Student: The target is a bacterial protein N-acetyltransferase of the RimJ/RimL family.

Target sequence: MKLLETERLFLRPWQKTDVADLYDYAKLPNVGPQAGWAPHQNLAESQKILEMFIAEDDTWAVVLKEENKVIGAVGLHDRKPKEELAHLPQREIGYVLHPDYWGNGYMPEAVKKVIDFSFNELKLALLWCGHYDFNEKSRRVVQKVGFQFEFEKETILTRLDHSKVIELFYSLSASDNEINE

Starting minibinder: DSDDELEMLKLAKKLLKQLEKEAEESSSSESSSSLKKAANFANKFIYGELSASETVKKIKKEIKNPSPEVQKILDRLEELAKKYPNFYFDFMQR

Computed backbone of the complex, before any changes:
């Protein structure tokens, strides 16, 4: 992953030394479950996930410059939620943020930078974002960065508790983004 | 075991790349379509939508006569899927 920089943030590749900061947010009961995964139980679990982040190389560590701390993650995943559009060059954005840093506009700031990179450097035609119906904070981020609702579907949270939930999907095209800069 | 899980990720990524390459190189639209469907199953596995065992099963059903490169990857992934039949990757951010 390329290093990206915003006013307050670095978006960088995950490093082996990030395990403590990863665990610090991933252990919390209100981070993973909002994104459909269980809280991390110990540092060893976070170490395993960190190795996956490094190996897949499709997720940025979100670093707050002021504290030199990893406070969350932004992913740019090779997923195609709608078959009719699967032929277009596209990615899906996913993200989480440590709750102590909510309400400061950090995640909209990070996601806007990833959108710019996606359309202007990667030359993608289409971006997706989604959230579960119970995740109001993610809904607000999606709205702030200009995504348009596309569809919803029933999903089972197999990585958490097997509950049935509604998953909402939003898209942003390269042409729509240019018009509304 | 964390080494086995990381090996599954590397295998799944290699499988996805190889299937996409073969789909683009295919001279038949039917063969290309089957390879693209198989690639989609590997992608779903990487992002936690399918288990290891479901992924192997769906790809083997879709591809009757895999290339030697694909077959080698599937054989190793099947060994790991038997060891971890209900394994899902859990690193995707939402």
């Amino acid at each position: 992953m390329k290093l990206l920089e915003t006013e307050r943030l670095f978006l960088r590749p995950w490093q082996k030394t990030d395990v403590a900061d990863l665990y610090d947010y991933a252990k919390l009961p209100n981070v993973g479950p909002q994104a459909g995964w269980a809280p991390h139980q110990n540092l060893a679990e976070s170490q395993k996930i960190l190795e996956m982040f490094i190996a897949e190389d499709d997720t940025w560590a979100v670093v707050l410059k002021e504290e030199n701390k990893v406070i969350g993650a932004v992913g740019l995943h090779d997923r195609k939620p709608k078959e009719e559009l699967a032929h277009l060059p596209q990615r899906e954005i996913g993200y989480v943020l440590h709750p102590d840093y909510w309400g400061n506009g950090y995640m909209p700031e990070a996601v806007k930078k990833v959108i710019d990179f996606s359309f202007n450097e990667l030359k993608l035609a289409l971006l997706w974002c989604g959230h579960y119906d119970f995740n109001e904070k993610s809904r607000r981020v999606v709205q702030k960065v200009g995504f348009q609702f596309e569809f919803e579907k029933e999903t089972i949270l197999t990585r958490l508790d097997h509950s049935k939930v509604i998953e909402l999907f939003y898209s942003l095209s390269a042409s729509d983004n240019e018009i509304n800069e | 075991d964390s080494d086995d899980e990381l090996e599954m990720l590397k295998l799944a990524k290699k499988l996805l790349k190889q299937l996409e390459k073969e789909a683009e190189e295919s001279s038949s639209s039917e063969s290309s379509s089957s390879l693209k469907k198989a690639a989609n199953f590997a992608n779903k596995f990487i992002y936690g939508e399918l288990s290891a065992s479901e992924t192997v099963k769906k790809i083997k059903k879709e591809i009757k006569n895999p290339s030697p490169e694909v077959q080698k990857i599937l054989d190793r992934l099947e060994e790991l899927a038997k060891k971890y039949p209900n394994f899902y990757f859990d690193f995707m951010q939402r």

All structures and effects on binding here are computed predictions, not measurements.

What do the binder mutations Q93L and R94Y do in the first round?

Tutor: The modelled interface deteriorates sharply. Binder Gln93 lay against target Phe53, Ala73 and Val96, while binder Arg94 formed salt bridges with target Glu92 and Glu167. The variant cannot be placed reliably, so its contacts are unknown. Removing the positive charge beside two acids is a plausible cost, though either mutation could be responsible. The starting design remains our reference.

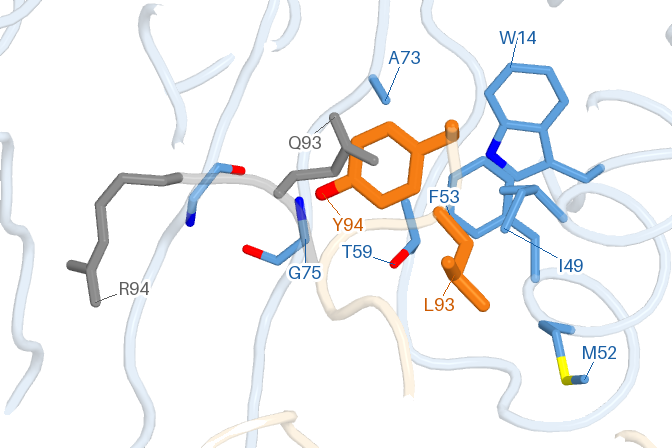
Q93L and R94Y overlaid on the earlier pose near target Phe53, Ala73 and Gly94, with old side chains gray, new ones orange and target residues blue. Dashes in these pictures mark polar contacts in a single prediction; the discussion ignores those that don't recur across predictions.

Student: What about G48D with D90F?

Tutor: This is expected to be a weaker binder. Binder Gly48 grazed target Thr158 and Arg159, and binder Asp90 rested against that arginine. No dependable pose emerges, so I can only suggest that these loop positions accommodate the larger side chains poorly.

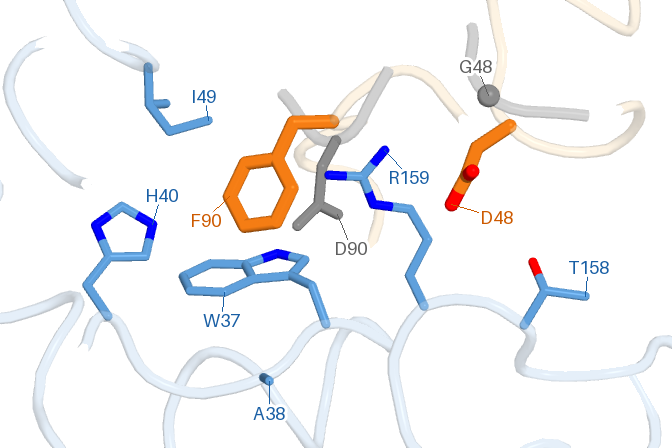
G48D and D90F, with target Trp37, Thr158 and Arg159.

Student: And E5M with M92Y?

Tutor: The modelled interface improves, making this the reference. Binder Tyr92 keeps methionine's packing against target His77 and Arg79, and adds a hydrogen bond to Arg79, plus packing and a backbone hydrogen bond with target Arg159. A ring with a polar tip seems well suited to these residues. Binder position 5 trades a salt bridge with target Lys48 for packing on Met52. The two contributions cannot be separated here.

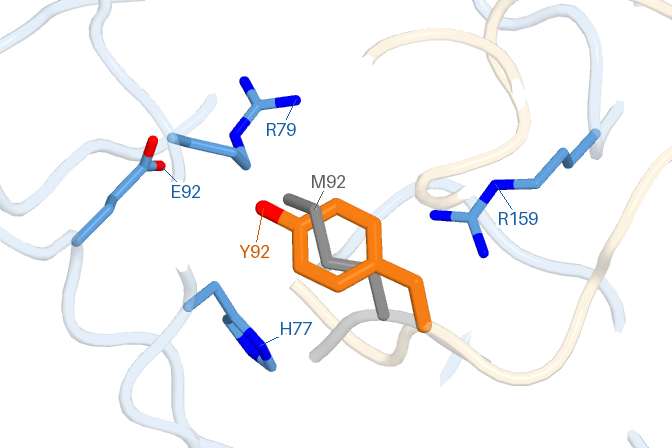
M92Y among target His77, Arg79, Glu92 and Arg159.

Student: From there, what happens with D90N and R94K?

Tutor: We expect a stronger binder, and both mutations carry forward. Binder Asp90 sat near the similarly charged target Glu45, whereas neutral Asn90 leans on target Arg159. Binder Lys94 preserves the salt bridges to target Glu92 and Glu167 without arginine's close approach to target Arg79. Either mutation may be relieving repulsion.

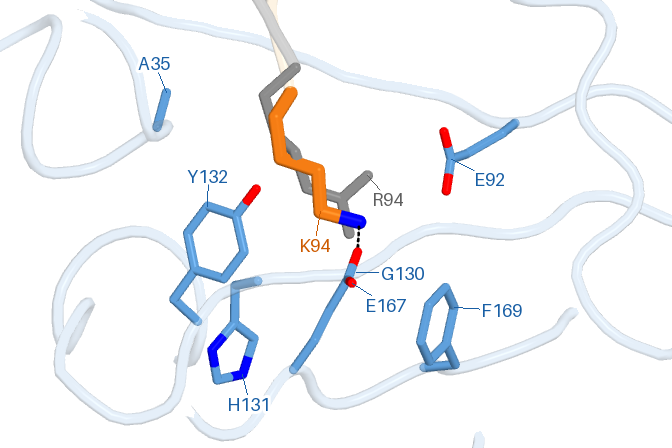
R94K beside target Glu92, Tyr132 and Glu167.

Student: Suppose those positions change again, with N90W and K94N?

Tutor: The modelled interface deteriorates greatly, and the pose shifts. Binder Trp90 lies against target Ile49 instead of Arg159. Binder Asn94 hydrogen-bonds to target Thr59 and His77, but the salt bridges are gone. Neutral hydrogen bonds may be a poor substitute for charge pairing, although the bulky tryptophan could also displace the loop.

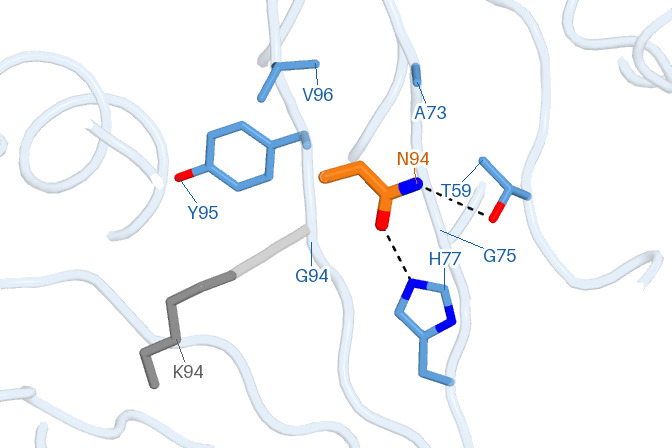
K94N near target Thr59, His77 and Gly94, with the old binder overlaid on the new pose.

Student: How does the round with M5E and I46H go?

Tutor: It gives what is expected to be a stronger binder, which becomes the reference. Glu5, in the binder's first helix, regains its salt bridge with target Lys48. In the second helix, His46 hydrogen-bonds to target Glu56, where isoleucine had no lasting partner. Both offer polar partners to charged target side chains. Since position 5 has reverted, Met5 appears dispensable.

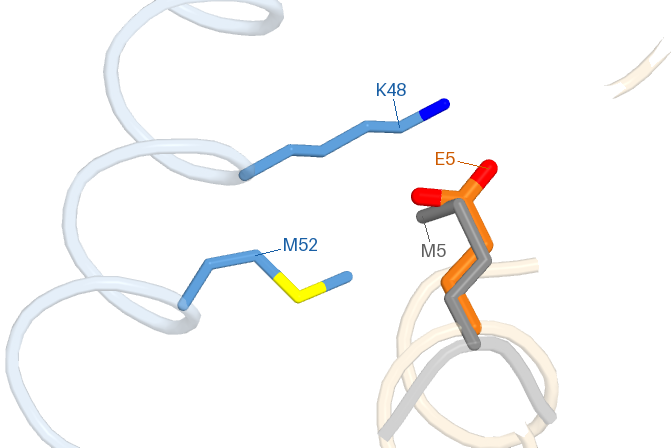
M5E beside target Lys48 and Met52.

Student: What comes of E20Q and E49Q?

Tutor: The modelled interface deteriorates. Binder Gln20 removes a negative charge near target Asp78 but finds no stable contact. Binder Gln49 makes a hydrogen bond to target Arg79 in place of a salt bridge. Losing that charge pair may outweigh any relief from repulsion.

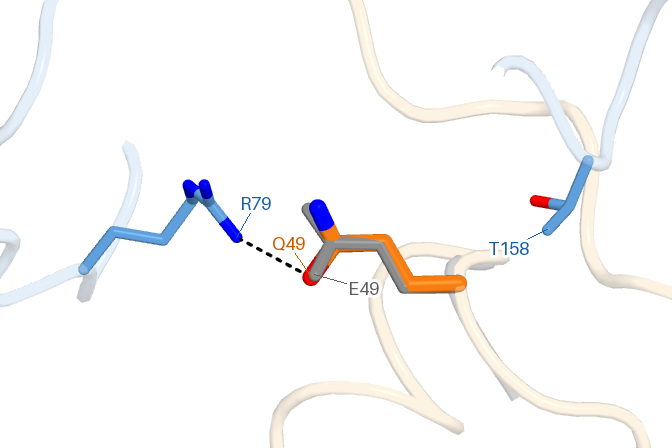
E49Q near target Arg79 and Thr158.

Student: And S2L together with L6F?

Tutor: A weaker binder is expected. Binder Leu2 touches target Lys48 but cannot make serine's hydrogen bond to target Glu51. Binder Phe6 adds target Ala55 to its contacts with Glu51 and Met52, yet binder Leu9 and Phe89 both come off Met52. The extra bulk may disturb neighbouring packing.

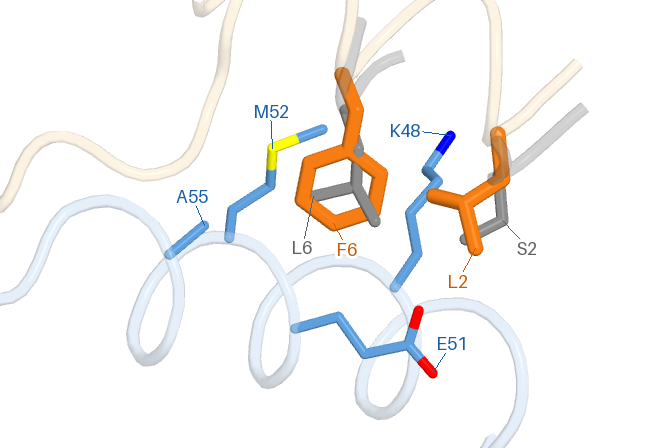
S2L and L6F against target Lys48, Glu51, Met52 and Ala55.

Student: What do L9E and Q93F do?

Tutor: The modelled interface deteriorates severely, with the binder in a different pose. Binder Leu9 covered target Met52, whereas Glu9 sits by target Thr158 and His162. Binder Phe93 gathers against target Ile49, Met52 and Phe53, giving up the backbone hydrogen bond to target His77. Charging a hydrophobic contact while adding a ring elsewhere could encourage this rearrangement.

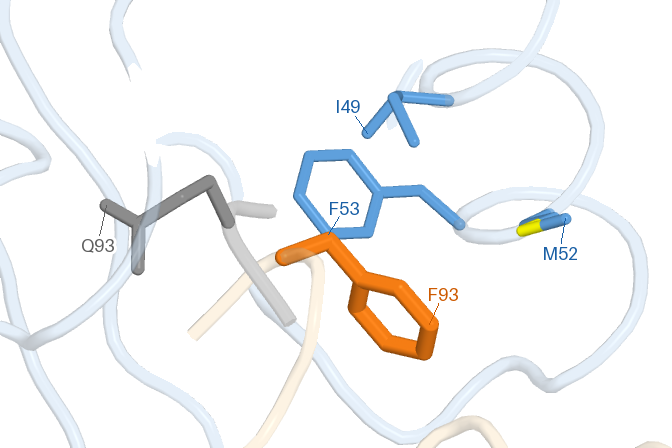
Q93F by target Ile49, Met52 and Phe53, with the old binder overlaid on the new pose.

Student: How about N43D and K94S?

Tutor: That pair is expected to make a weaker binder. Binder Asp43 gains a salt bridge to target Arg79, replacing hydrogen bonds to that residue and the Asp78 backbone. Binder Ser94, short and neutral, merely rests on target Gly94. The missing bridges to target Glu92 and Glu167 are again a likely cost.

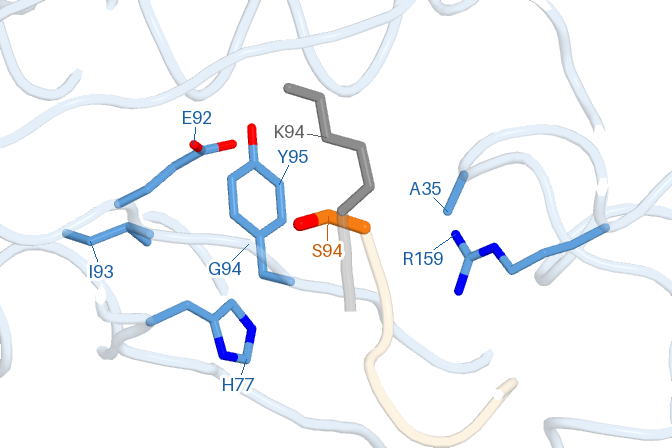
K94S near target Ala35, Glu92 and Gly94.

Student: What is predicted for S2M with F91Y?

Tutor: The modelled interface deteriorates. Binder Met2 exchanges the hydrogen bond to target Glu51 for packing on Lys48 and Met52. Binder Tyr91 retains target Met52, Phe53 and Glu56 and also reaches Ile49. The contacts give no clear explanation, though the lost hydrogen bond or a hydroxyl in largely nonpolar surroundings might matter.

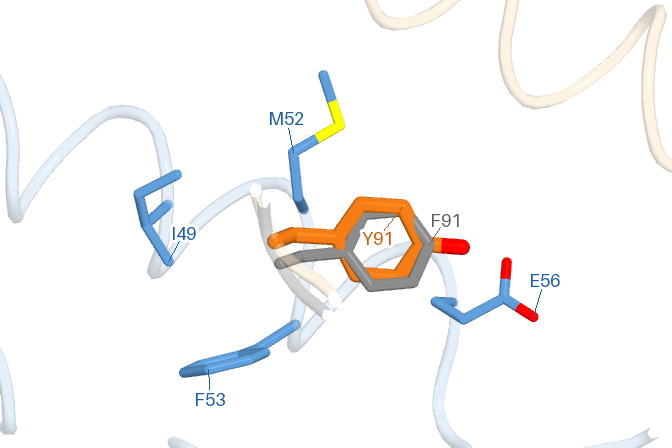
F91Y among target Ile49, Met52, Phe53 and Glu56.

Student: And the round with L9R and Y47Q?

Tutor: We expect a much weaker binder. In the reference, binder Leu9 meets target Met52, and binder Tyr47 spreads across target His77, Asp78 and Arg79, hydrogen-bonding to the Asp78 backbone. The variant has no trustworthy placement, perhaps because both helices lose a packing residue at once.

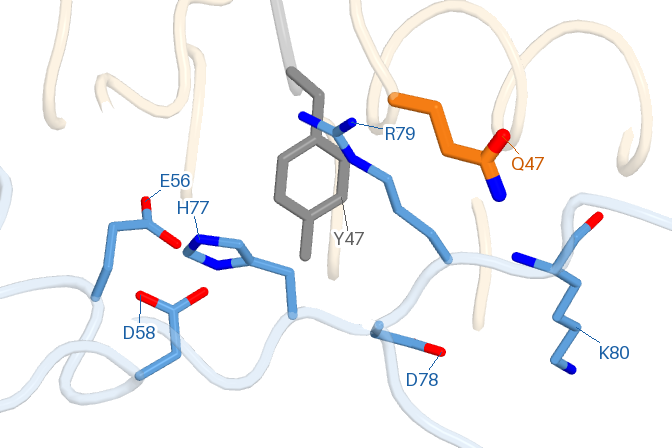
Y47Q with target His77, Asp78 and Arg79.

Student: What happens with L9F and F89N?

Tutor: Here the modelled interface deteriorates markedly. Binder Phe9 still contacts target Met52 and adds Glu56, but binder Asn89 abandons Met52 and only brushes target Arg159. Hydrogen bonds from binder Ser2, Asn43 and Tyr92 also disappear, suggesting that altered packing here unsettles the wider interface.

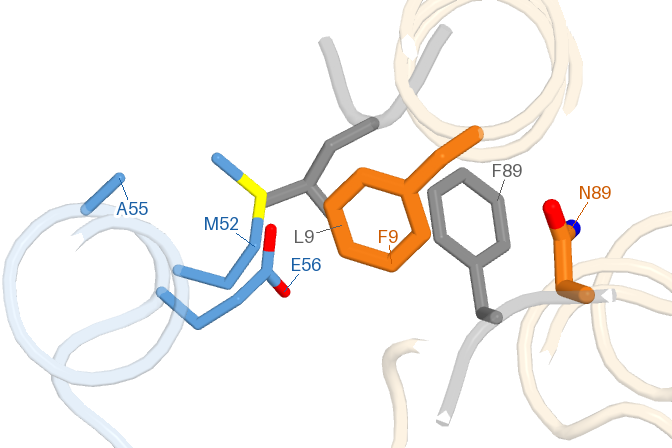
L9F and F89N with target Met52, Ala55 and Glu56.

Student: How do L6M and F89I compare with the reference?

Tutor: The modelled interface is about as good, and the reference stays. Binder Met6 covers target Glu51 and Met52 just as leucine did. Binder Ile89 loses contact with Met52 at no evident net cost. Losing that contact alone therefore probably does not explain the previous round.

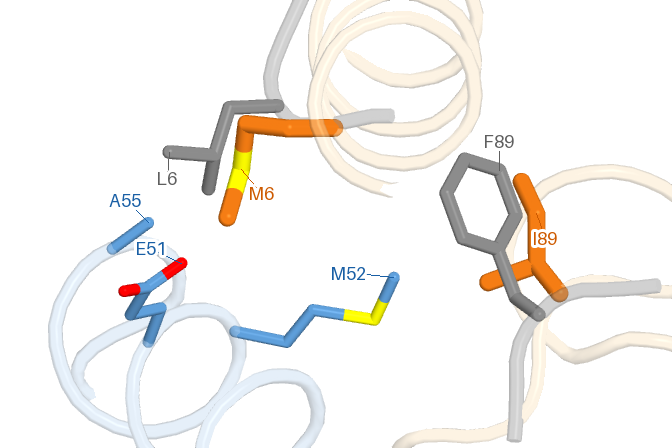
L6M and F89I with target Glu51, Met52 and Ala55.

Student: What about N90L and F91S?

Tutor: This variant is expected to be a weaker binder. Binder Leu90 stays against target Arg159, but Ser91 keeps only target Phe53, letting go of Met52 and Glu56. The missing ring is the likelier cause, since serine cannot span that surface.

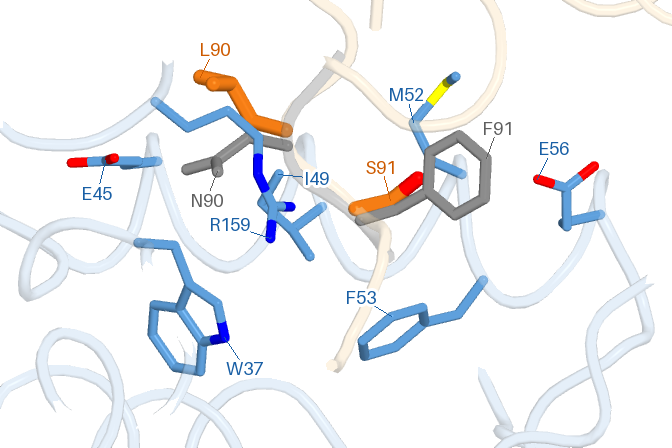
N90L and F91S near target Met52, Phe53, Glu56 and Arg159.

Student: And K44M with Y47T?

Tutor: The modelled interface deteriorates. Binder Lys44 only skimmed target Arg79, and Met44 has no consistent partner. Binder Thr47 loses tyrosine's hold on target His77, Asp78 and Arg79, and binder Asn43 loses its hydrogen bonds there too. As with Y47Q, this suggests that tyrosine's reach matters, though neither round isolates it.

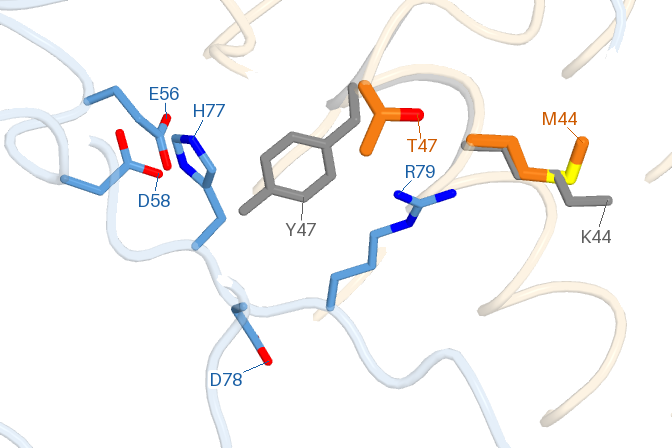
K44M and Y47T near target His77, Asp78 and Arg79.

Student: Which design comes out best overall?

Tutor: The reference established by M5E and I46H, which is expected to be a much stronger binder than the start. Its net mutations are I46H, D90N, M92Y and R94K.

Final sequence: DSDDELEMLKLAKKLLKQLEKEAEESSSSESSSSLKKAANFANKFHYGELSASETVKKIKKEIKNPSPEVQKILDRLEELAKKYPNFYFNFYQK

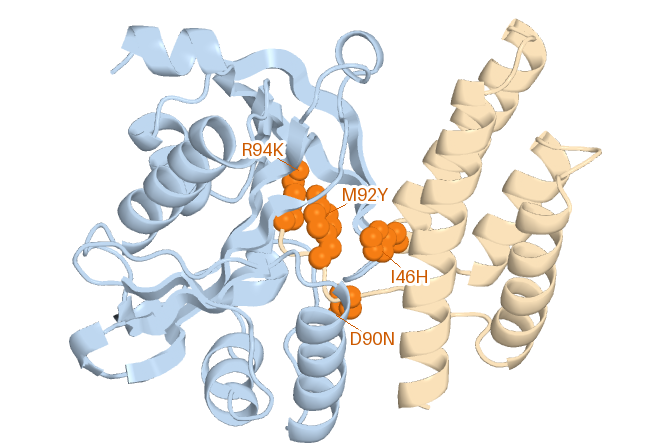
The final complex, with the target pale blue, the binder pale orange and the side chains changed from the start as orange spheres.

Student: So what does this target want from a binder?

Tutor: Mutations came in pairs, so individual preferences are inferences. At the binder's tail, the predictions favor a positive Lys94 for target Glu92 and Glu167, a polar Gln93 by target Phe53 and Ala73, and an aromatic, hydrogen-bonding Tyr92 among target His77, Arg79 and Arg159. They also favor a nonpolar ring, Phe91, on target Met52 and Phe53, preceded by a neutral Asn90.

In and just beyond the binder's second helix, they favor Asn43 and Tyr47 hydrogen-bonding to the target's Asp78 backbone, acidic Glu49 facing target Arg79, and polar His46 facing target Glu56. On the first helix, they favor small, polar Ser2 by target Glu51, medium-sized hydrophobic residues at 6 and 9 against target Met52, and Glu5 and Lys13 paired with target Lys48 and Glu56.

They argue against neutralizing binder positions 49 or 94, shrinking the rings at 47 or 91, charging position 9, or putting large hydrophobic side chains at 2, 90 or 93.